# Mutating a nanobody against a DUF3224 protein

The target is a DUF3224 domain-containing protein from Tessaracoccus: MSIRGTFEIEITPGDALLSGTGRFDFTKVWEGDILGASKGVMISAGDPASGTAGYVCMEAFEGEIGGKKGTLAFQQLGTMDHGNQGLRYIVVPGSGTGDLEGTIGVLNLTVDEDAGTHSVVLELSSNR

Starting nanobody, numbered sequentially along the chain: DVQLVESGGGLVQAGGSLRLSCAASGFTSNTYYEYWGRQAPGKGREWVSGILLIANLKAYASSVKGRFTISRDNAKNTLYLQMNNLKPEDTALYYCVKVVPDYDGGIPTSKTIEYWGQGTQVTVSS

Backbone model:
């Protein structure tokens, strides 16, 4: 089952908890099959201008996914190694509430620079 | 010395385009987040668009989405704002901000420092 959404994002820098790291808070407004809002925190390290850096995110979503209402957490692991970027973006297992209880899956993010859109395909797992 | 210099502003007719540049010098590393803000006459500062370098993630205020494009040339350490379909309400002083780690004795602290440019004026006539 293919679940598609887009989001708009706002990013606010904050004070890091750990020396040598950065902190960024963000909010997203989701449209499409993923419909609602999310808030999250990024913790980063390294030097993205030099091409070697990394980050983690925790993101709390509230709304509807494929018509199912509830809350869900997403997590990201982002890497940049010699300019090569990687991203693992998943639903946190066990995080769902309401009709989203038991939801697991992978978020595949695509950024269209020409249209300025952030598109996500959520691939749900049948795992229990 | 650390310096941010904006350029590319000017007077333009409604519907026109401008490209703003923010050239950074004196920075050594660890730029996490860069953004454009603007301040219209008699108004408070408004965030316009930012790029989170670690994630290559671009964000836009709803008032400019689809008309403005943020980009960066990493080799030149220069931030850009391509502004299309300009409207009179886009008239403002546009400034860039660069967010970097704070250091104590060469060791980064848990804080960040924001460096601000002085701005470049954009005036959109009707």
């Amino acid at each position: 089952m293919s679940i598609r959404g887009t989001f708009e994002i706002e990013i606010t820098p904050g004070d890091a908890l750990l020396s040598g790291t950065g902190r960024f808070d963000f909010t997203k407004v989701w449209e499409g099959d993923i419909l609602g809002a999310s808030k999250g925190v990024m913790i980063s390290a390294g030097d993205p201008a030099s091409g070697t850096a990394g980050y983690v995110c925790m993101e709390a979503f509230e709304g509807e996914i494929g018509g199912k209402k509830g809350t869900l957490a997403f997590q990201q692991l982002g890497t940049m190694d010699h300019g090569n970027q990687g991203l693992r973006y998943i639903v946190v297992p066990g995080s769902g509430t309401g009709d989203l209880e038991g939801t697991i899956g992978v978020l595949n993010l695509t950024v269209d620079e020409d249209a300025g859109t952030h598109s996500v395909v959520l691939e749900l797992s049948s795992n229990r | 010395d650390v310096q941010l210099v904006e350029s590319g502003g000017g007077l333009v007719q409604a519907g026109g385009s401008l490209r703003l540049s923010c050239a950074a010098s004196g920075f050594t590393s660890n730029t996490y987040y860069e953004y454009w803000g603007r301040q219209a006459p008699g108004k408070g500062r408004e965030w316009v668009s930012g790029i989170l370098l670690i994630a290559n993630l671009k964000a836009y205020a709803s008032s400019v989405k689809g008309r403005f494009t943020i980009s960066r040339d990493n080799a030149k350490n220069t931030l850009y704002l391509q502004m299309n379909n300009l409207k009179p309400e886009d008239t403002a002083l546009y400034y860039c901000v660069k967010v970097v780690p704070d250091y104590d004795g060469g060791i980064p602290t848990s804080k960040t420092i924001e460096y601000w440019g002085q701005g470049t004026q954009v005036t959109v006539s009707s």

All structures and binding outcomes here are predicted rather than measured.

## Contacts across the CDR loops

What happens with Y to R at position 33 and K to Y at position 58? Binder Y33 lies against target I11, P13 and F24 and hydrogen-bonds to I11's backbone; binder K58's backbone bonds to target H118.

Result: The mutant is strongly disfavored by the calculation, with no reliable binding arrangement. Placing a charge among nonpolar residues may be costly, though either mutation could be responsible.

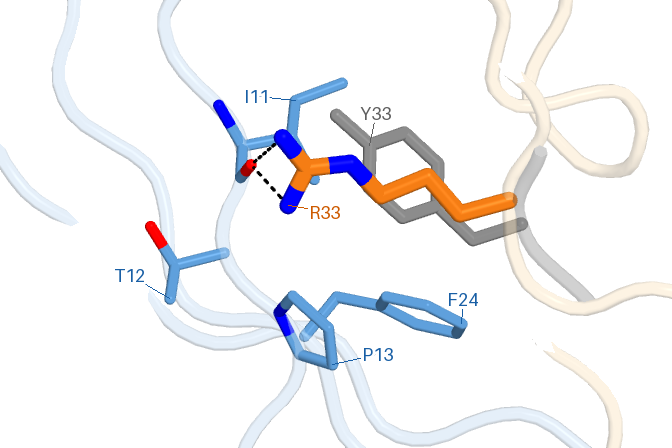
Y to R at position 33 (old side chain gray, new orange), with target I11, T12, P13 and F24 in blue. Dashes in these pictures mark polar contacts in a single prediction; some don't hold up in repeat predictions, and the text doesn't count them.

What about V to G at position 100 and T to I at position 112? In CDR3, V100 has no stable target contact and T112 only grazes target G14.

Result: Predicted affinity rises, and both mutations carry forward. Binder I112 rests on target P13 and G14, its backbone hydrogen-bonding to D15, while binder K111 gains a salt bridge to D15. Binder Y32 gains a bond to target T21, though binder Y33 loses its I11 bond. Added nonpolar packing plausibly helps, but neither mutation is tested alone.

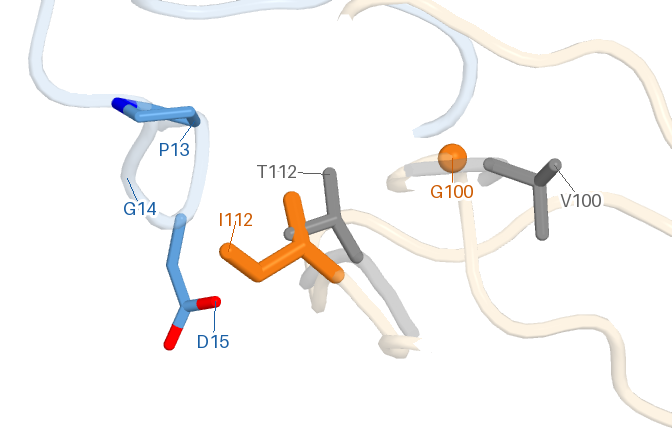
T to I at position 112 and V to G at position 100, with target P13, G14 and D15.

How does N to R at position 56 fare? This CDR2 asparagine has no consistent target partner.

Result: The mutant underperforms the best design so far in silico. Binder R56 hydrogen-bonds to target Q85 and forms a salt bridge with E113, but binder Y32 loses its T21 bond. The new polar contacts may not repay disruption elsewhere.

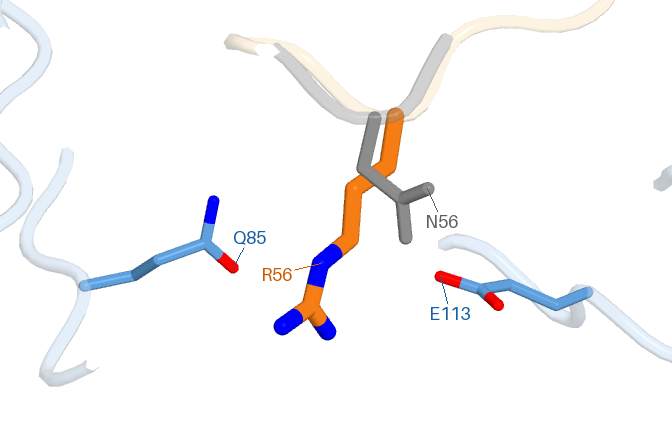
N to R at position 56, with target Q85 and E113.

What follows K to D at position 58 and S to R at position 110? The original residues bond through their backbones to target H118 and A16, respectively.

Result: The modelled interface deteriorates. Both bonds survive and binder R110 reaches target L17, L18 and S19, but the bond to target T21 and salt bridge to D15 disappear. Those losses may outweigh the additions.

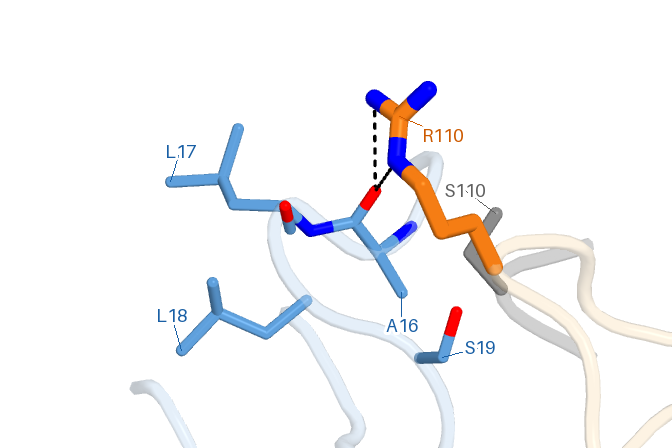
S to R at position 110, with target A16 through S19.

How do L to S at position 52 and I to F at position 112 compare? Binder L52 nestles against target I11, F24 and M42; binder I112 contacts target P13 through D15.

Result: This mutant is inferior by the score. Binder F112 retains its partners, while S52 scarcely reaches the hydrophobic patch. Lost packing at 52 is the likelier cause.

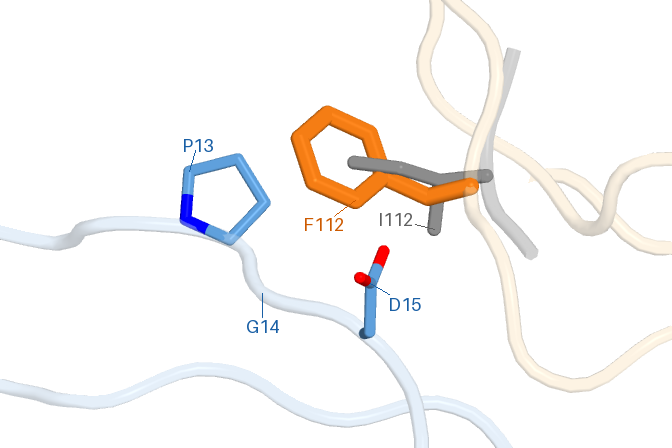
I to F at position 112, with target P13, G14 and D15.

## CDR1 and CDR2

What comes of L to R at position 57 and K to R at position 58? Binder L57 brushes target I9, I11 and H118, and binder K58's backbone bonds to H118.

Result: Predicted affinity falls. The nanobody shifts, its R57 bonding to target Q76 and its R58 pairing with target E113. The H118 bond is lost and binder I54 leaves target G54 and Y55, suggesting that the new contacts compromise the existing fit.

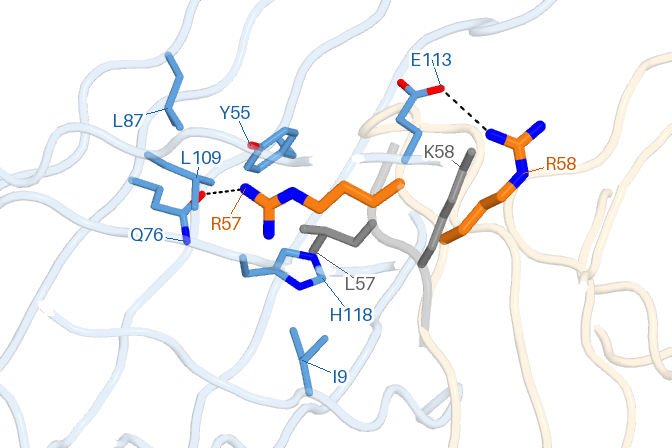
L to R at position 57 and K to R at position 58, with target residues including Q76, E113 and H118.

What does Y to I at position 32 do? Binder Y32 lies against target G22 and F24 and hydrogen-bonds to T21's backbone.

Result: The calculation disfavors it. Binder I32 keeps only the F24 contact, and the salt bridge to target D15 also goes. Isoleucine's shorter side chain cannot hydrogen-bond, which probably matters here.

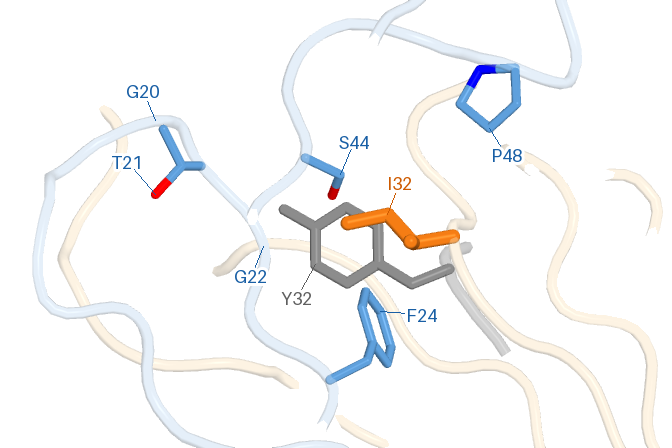
Y to I at position 32, with target residues including T21, G22 and F24.

What happens with L to N at position 52 and A to T at position 55? Binder L52 meets target I11, F24 and M42, while binder A55 touches target Y55.

Result: The mutant is far inferior by the score and cannot be placed confidently. As with serine, a polar residue at 52 may suit the hydrophobic patch poorly, although threonine's bulk could contribute.

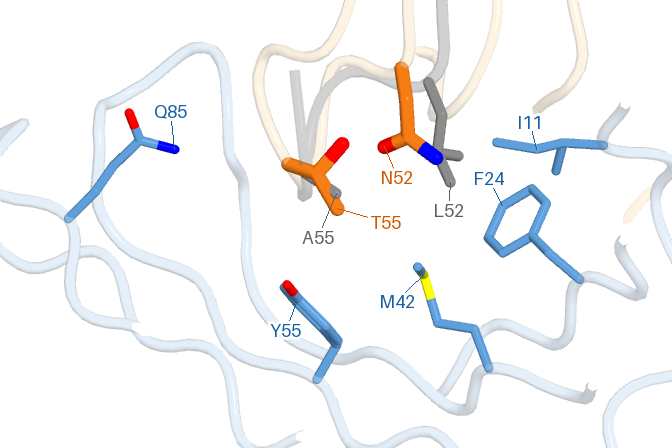
L to N at position 52 and A to T at position 55, with target I11, F24, M42, Y55 and Q85.

How about N to S at position 30 and Y to R at position 32? Binder N30 touches target D47; binder Y32 contacts target T21, G22 and F24.

Result: The mutant outperforms the best design so far in silico, and both mutations stay. Binder S30 hydrogen-bonds to D47, while binder R32 preserves the T21 bond and the packing. Unlike isoleucine, arginine offers reach and a hydrogen-bond donor, which may explain why it fits.

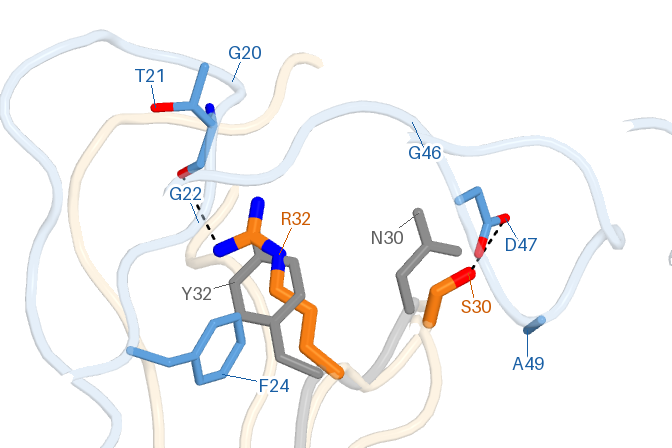
Y to R at position 32 and N to S at position 30, with target residues including T21, F24 and D47.

What follows Y to Q at position 33 and L to V at position 53? Binder Y33 covers target I11 and P13, and binder L53 meets target P48.

Result: Predicted affinity falls sharply, and no dependable complex emerges. Both mutations shrink nonpolar surfaces. Both mutants lacking Y33 fare badly, hinting that its ring matters, but each carries a second mutation.

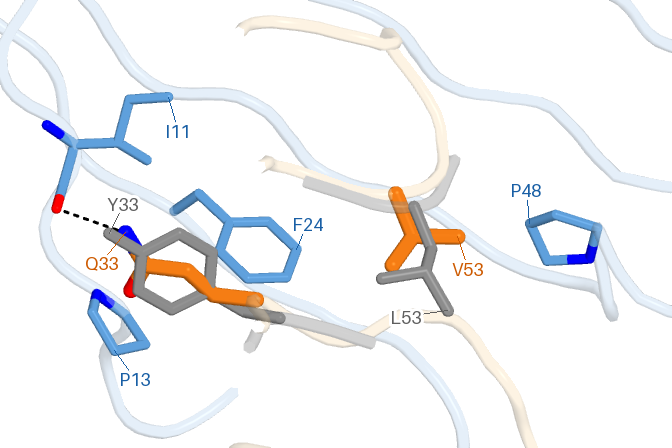
Y to Q at position 33 and L to V at position 53, with target I11, P13, F24 and P48.

## CDR3 and CDR2

What does P to L at position 108 change? Binder P108 sits against target G20, with a hydrogen bond between their backbones.

Result: In silico, the mutant underperforms. Leucine still touches G20 but loses the bond. Proline's rigidity may hold the loop in a suitable shape.

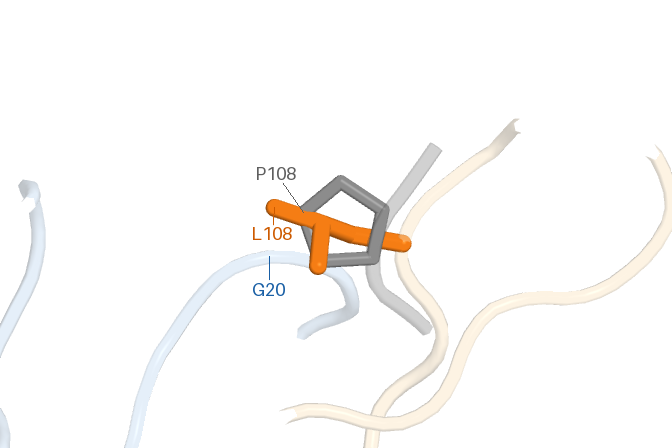
P to L at position 108, with target G20.

What about I to R at position 54 and L to R at position 57? Binder I54 fits among target S44, P48, A53, G54 and Y55; binder L57 contacts target I9, I11 and H118.

Result: The calculation heavily disfavors this pair and finds no convincing placement. Long, charged side chains are probably hard to accommodate on these largely nonpolar surfaces.

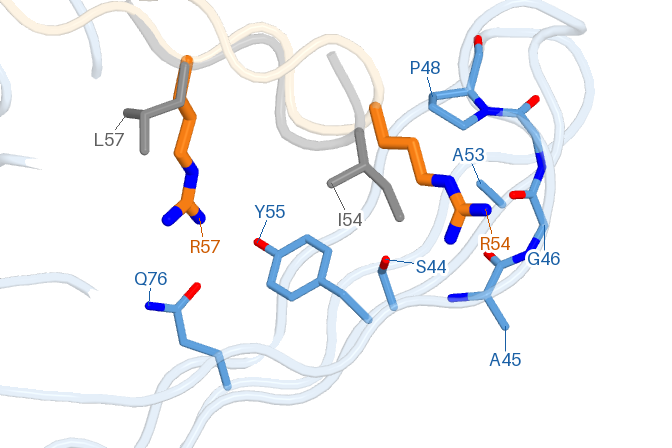
I to R at position 54 and L to R at position 57, overlaid on the earlier design's pose, with target residues including S44, P48 and Y55.

How do L to Y at position 53 and A to K at position 55 fare? The original residues touch target P48 and Y55, respectively.

Result: The modelled interface deteriorates markedly. Both contacts persist, and binder K55 adds hydrogen bonds to target Y55 and Q76, yet packing against target G22, S44 and D15 is lost elsewhere. The larger side chains may unseat their neighbors.

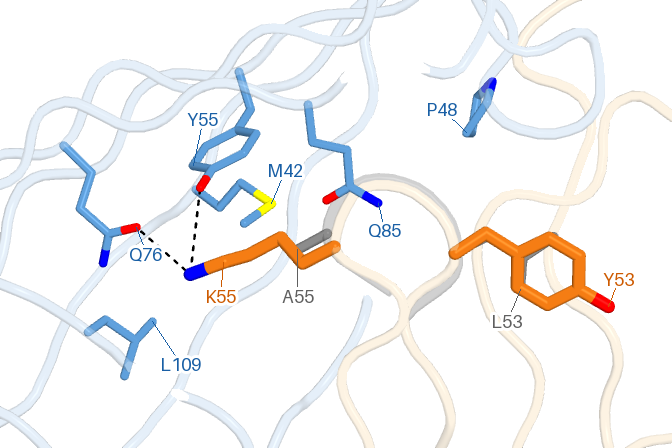
A to K at position 55 and L to Y at position 53, with target residues including P48, Y55 and Q76.

What comes of P to D at position 108 and S to V at position 110? These positions make backbone hydrogen bonds with target G20 and A16, respectively.

Result: By the score, the mutant is greatly inferior. Binder V110 keeps its bond and adds packing, but D108 has no lasting contact and neighboring T109 loses its backbone bond to target G20. This again suggests that proline organizes the loop.

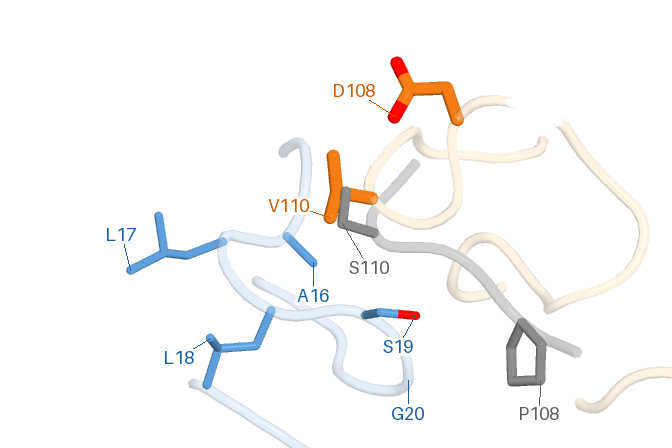
S to V at position 110 and P to D at position 108, with target A16 through G20.

What happens with S to N at position 30 and S to N at position 110? Binder S30 hydrogen-bonds to target D47, and binder S110's backbone to target A16.

Result: Predicted affinity is essentially unchanged, so both serines remain. Binder N30 loses the D47 bond while binder N110 adds one to A16. The effects may cancel, or both may be small.

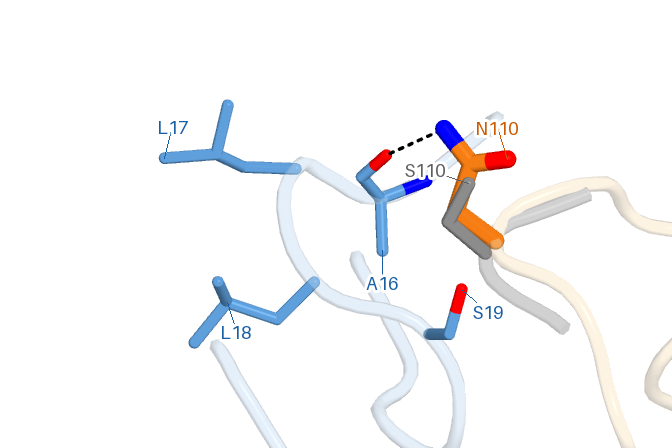
S to N at position 110, with target A16 through S19.

What does I to V at position 54 do? Binder I54 contacts target S44, P48, A53, G54 and Y55.

Result: The modelled interface improves, and the mutation is kept. Valine touches the same residues; elsewhere, binder Y60 meets target G116 and binder A59 leaves target I9. These contacts do not clearly explain the gain.

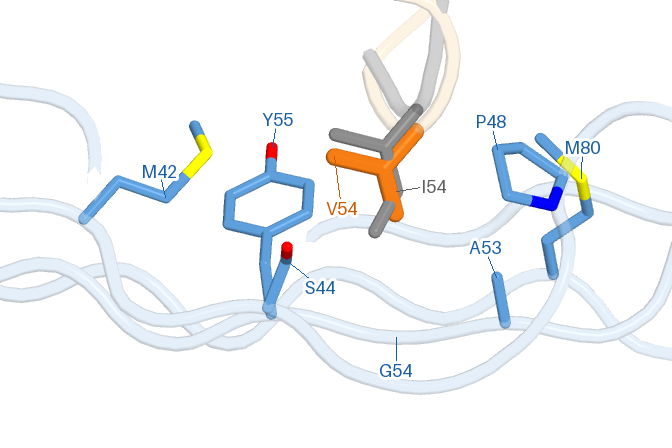
I to V at position 54, with target residues including S44, P48 and Y55.

## The whole interface

The best design overall is far superior to the start by the score. It carries N to S at position 30, Y to R at position 32, I to V at position 54, V to G at position 100 and T to I at position 112.

Final sequence: DVQLVESGGGLVQAGGSLRLSCAASGFTSSTRYEYWGRQAPGKGREWVSGILLVANLKAYASSVKGRFTISRDNAKNTLYLQMNNLKPEDTALYYCVKVGPDYDGGIPTSKIIEYWGQGTQVTVSS

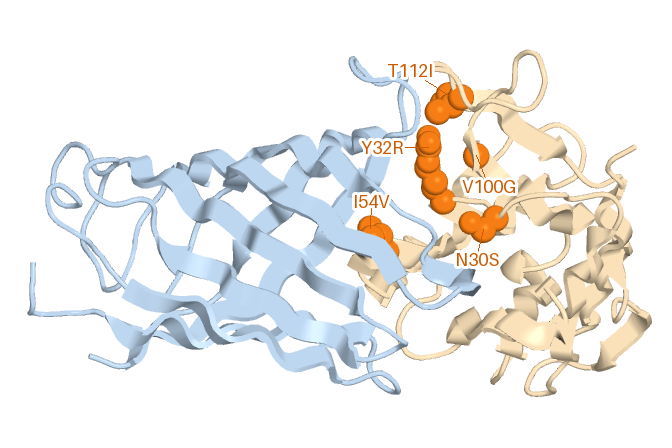
The final complex, with the target pale blue, the binder pale orange and side chains that differ from the start as orange spheres.

The predictions favor a compact, nonpolar CDR2: binder L52 against target I11, F24 and M42, binder L53, V54 and A55 around target P48 and Y55, and binder L57 against target I9 and I11. In CDR1, they favor keeping aromatic Y33 and a long hydrogen-bond donor at 32 that reaches target T21.

In CDR3, they favor proline at 108, backbone bonds from 109 and 110 to target G20 and A16, lysine at 111 opposite target D15, and isoleucine at 112 against target P13. Binder K58 and K65 supply further modelled salt bridges to target E113 and E8.

Disfavored mutants include those with polar residues at binder position 52, bulky or charged replacements from 53 to 57, or no proline at 108. Several are paired mutations, so individual blame is uncertain. Extra polar contacts tend not to raise predicted affinity when established packing and backbone bonds are lost in exchange.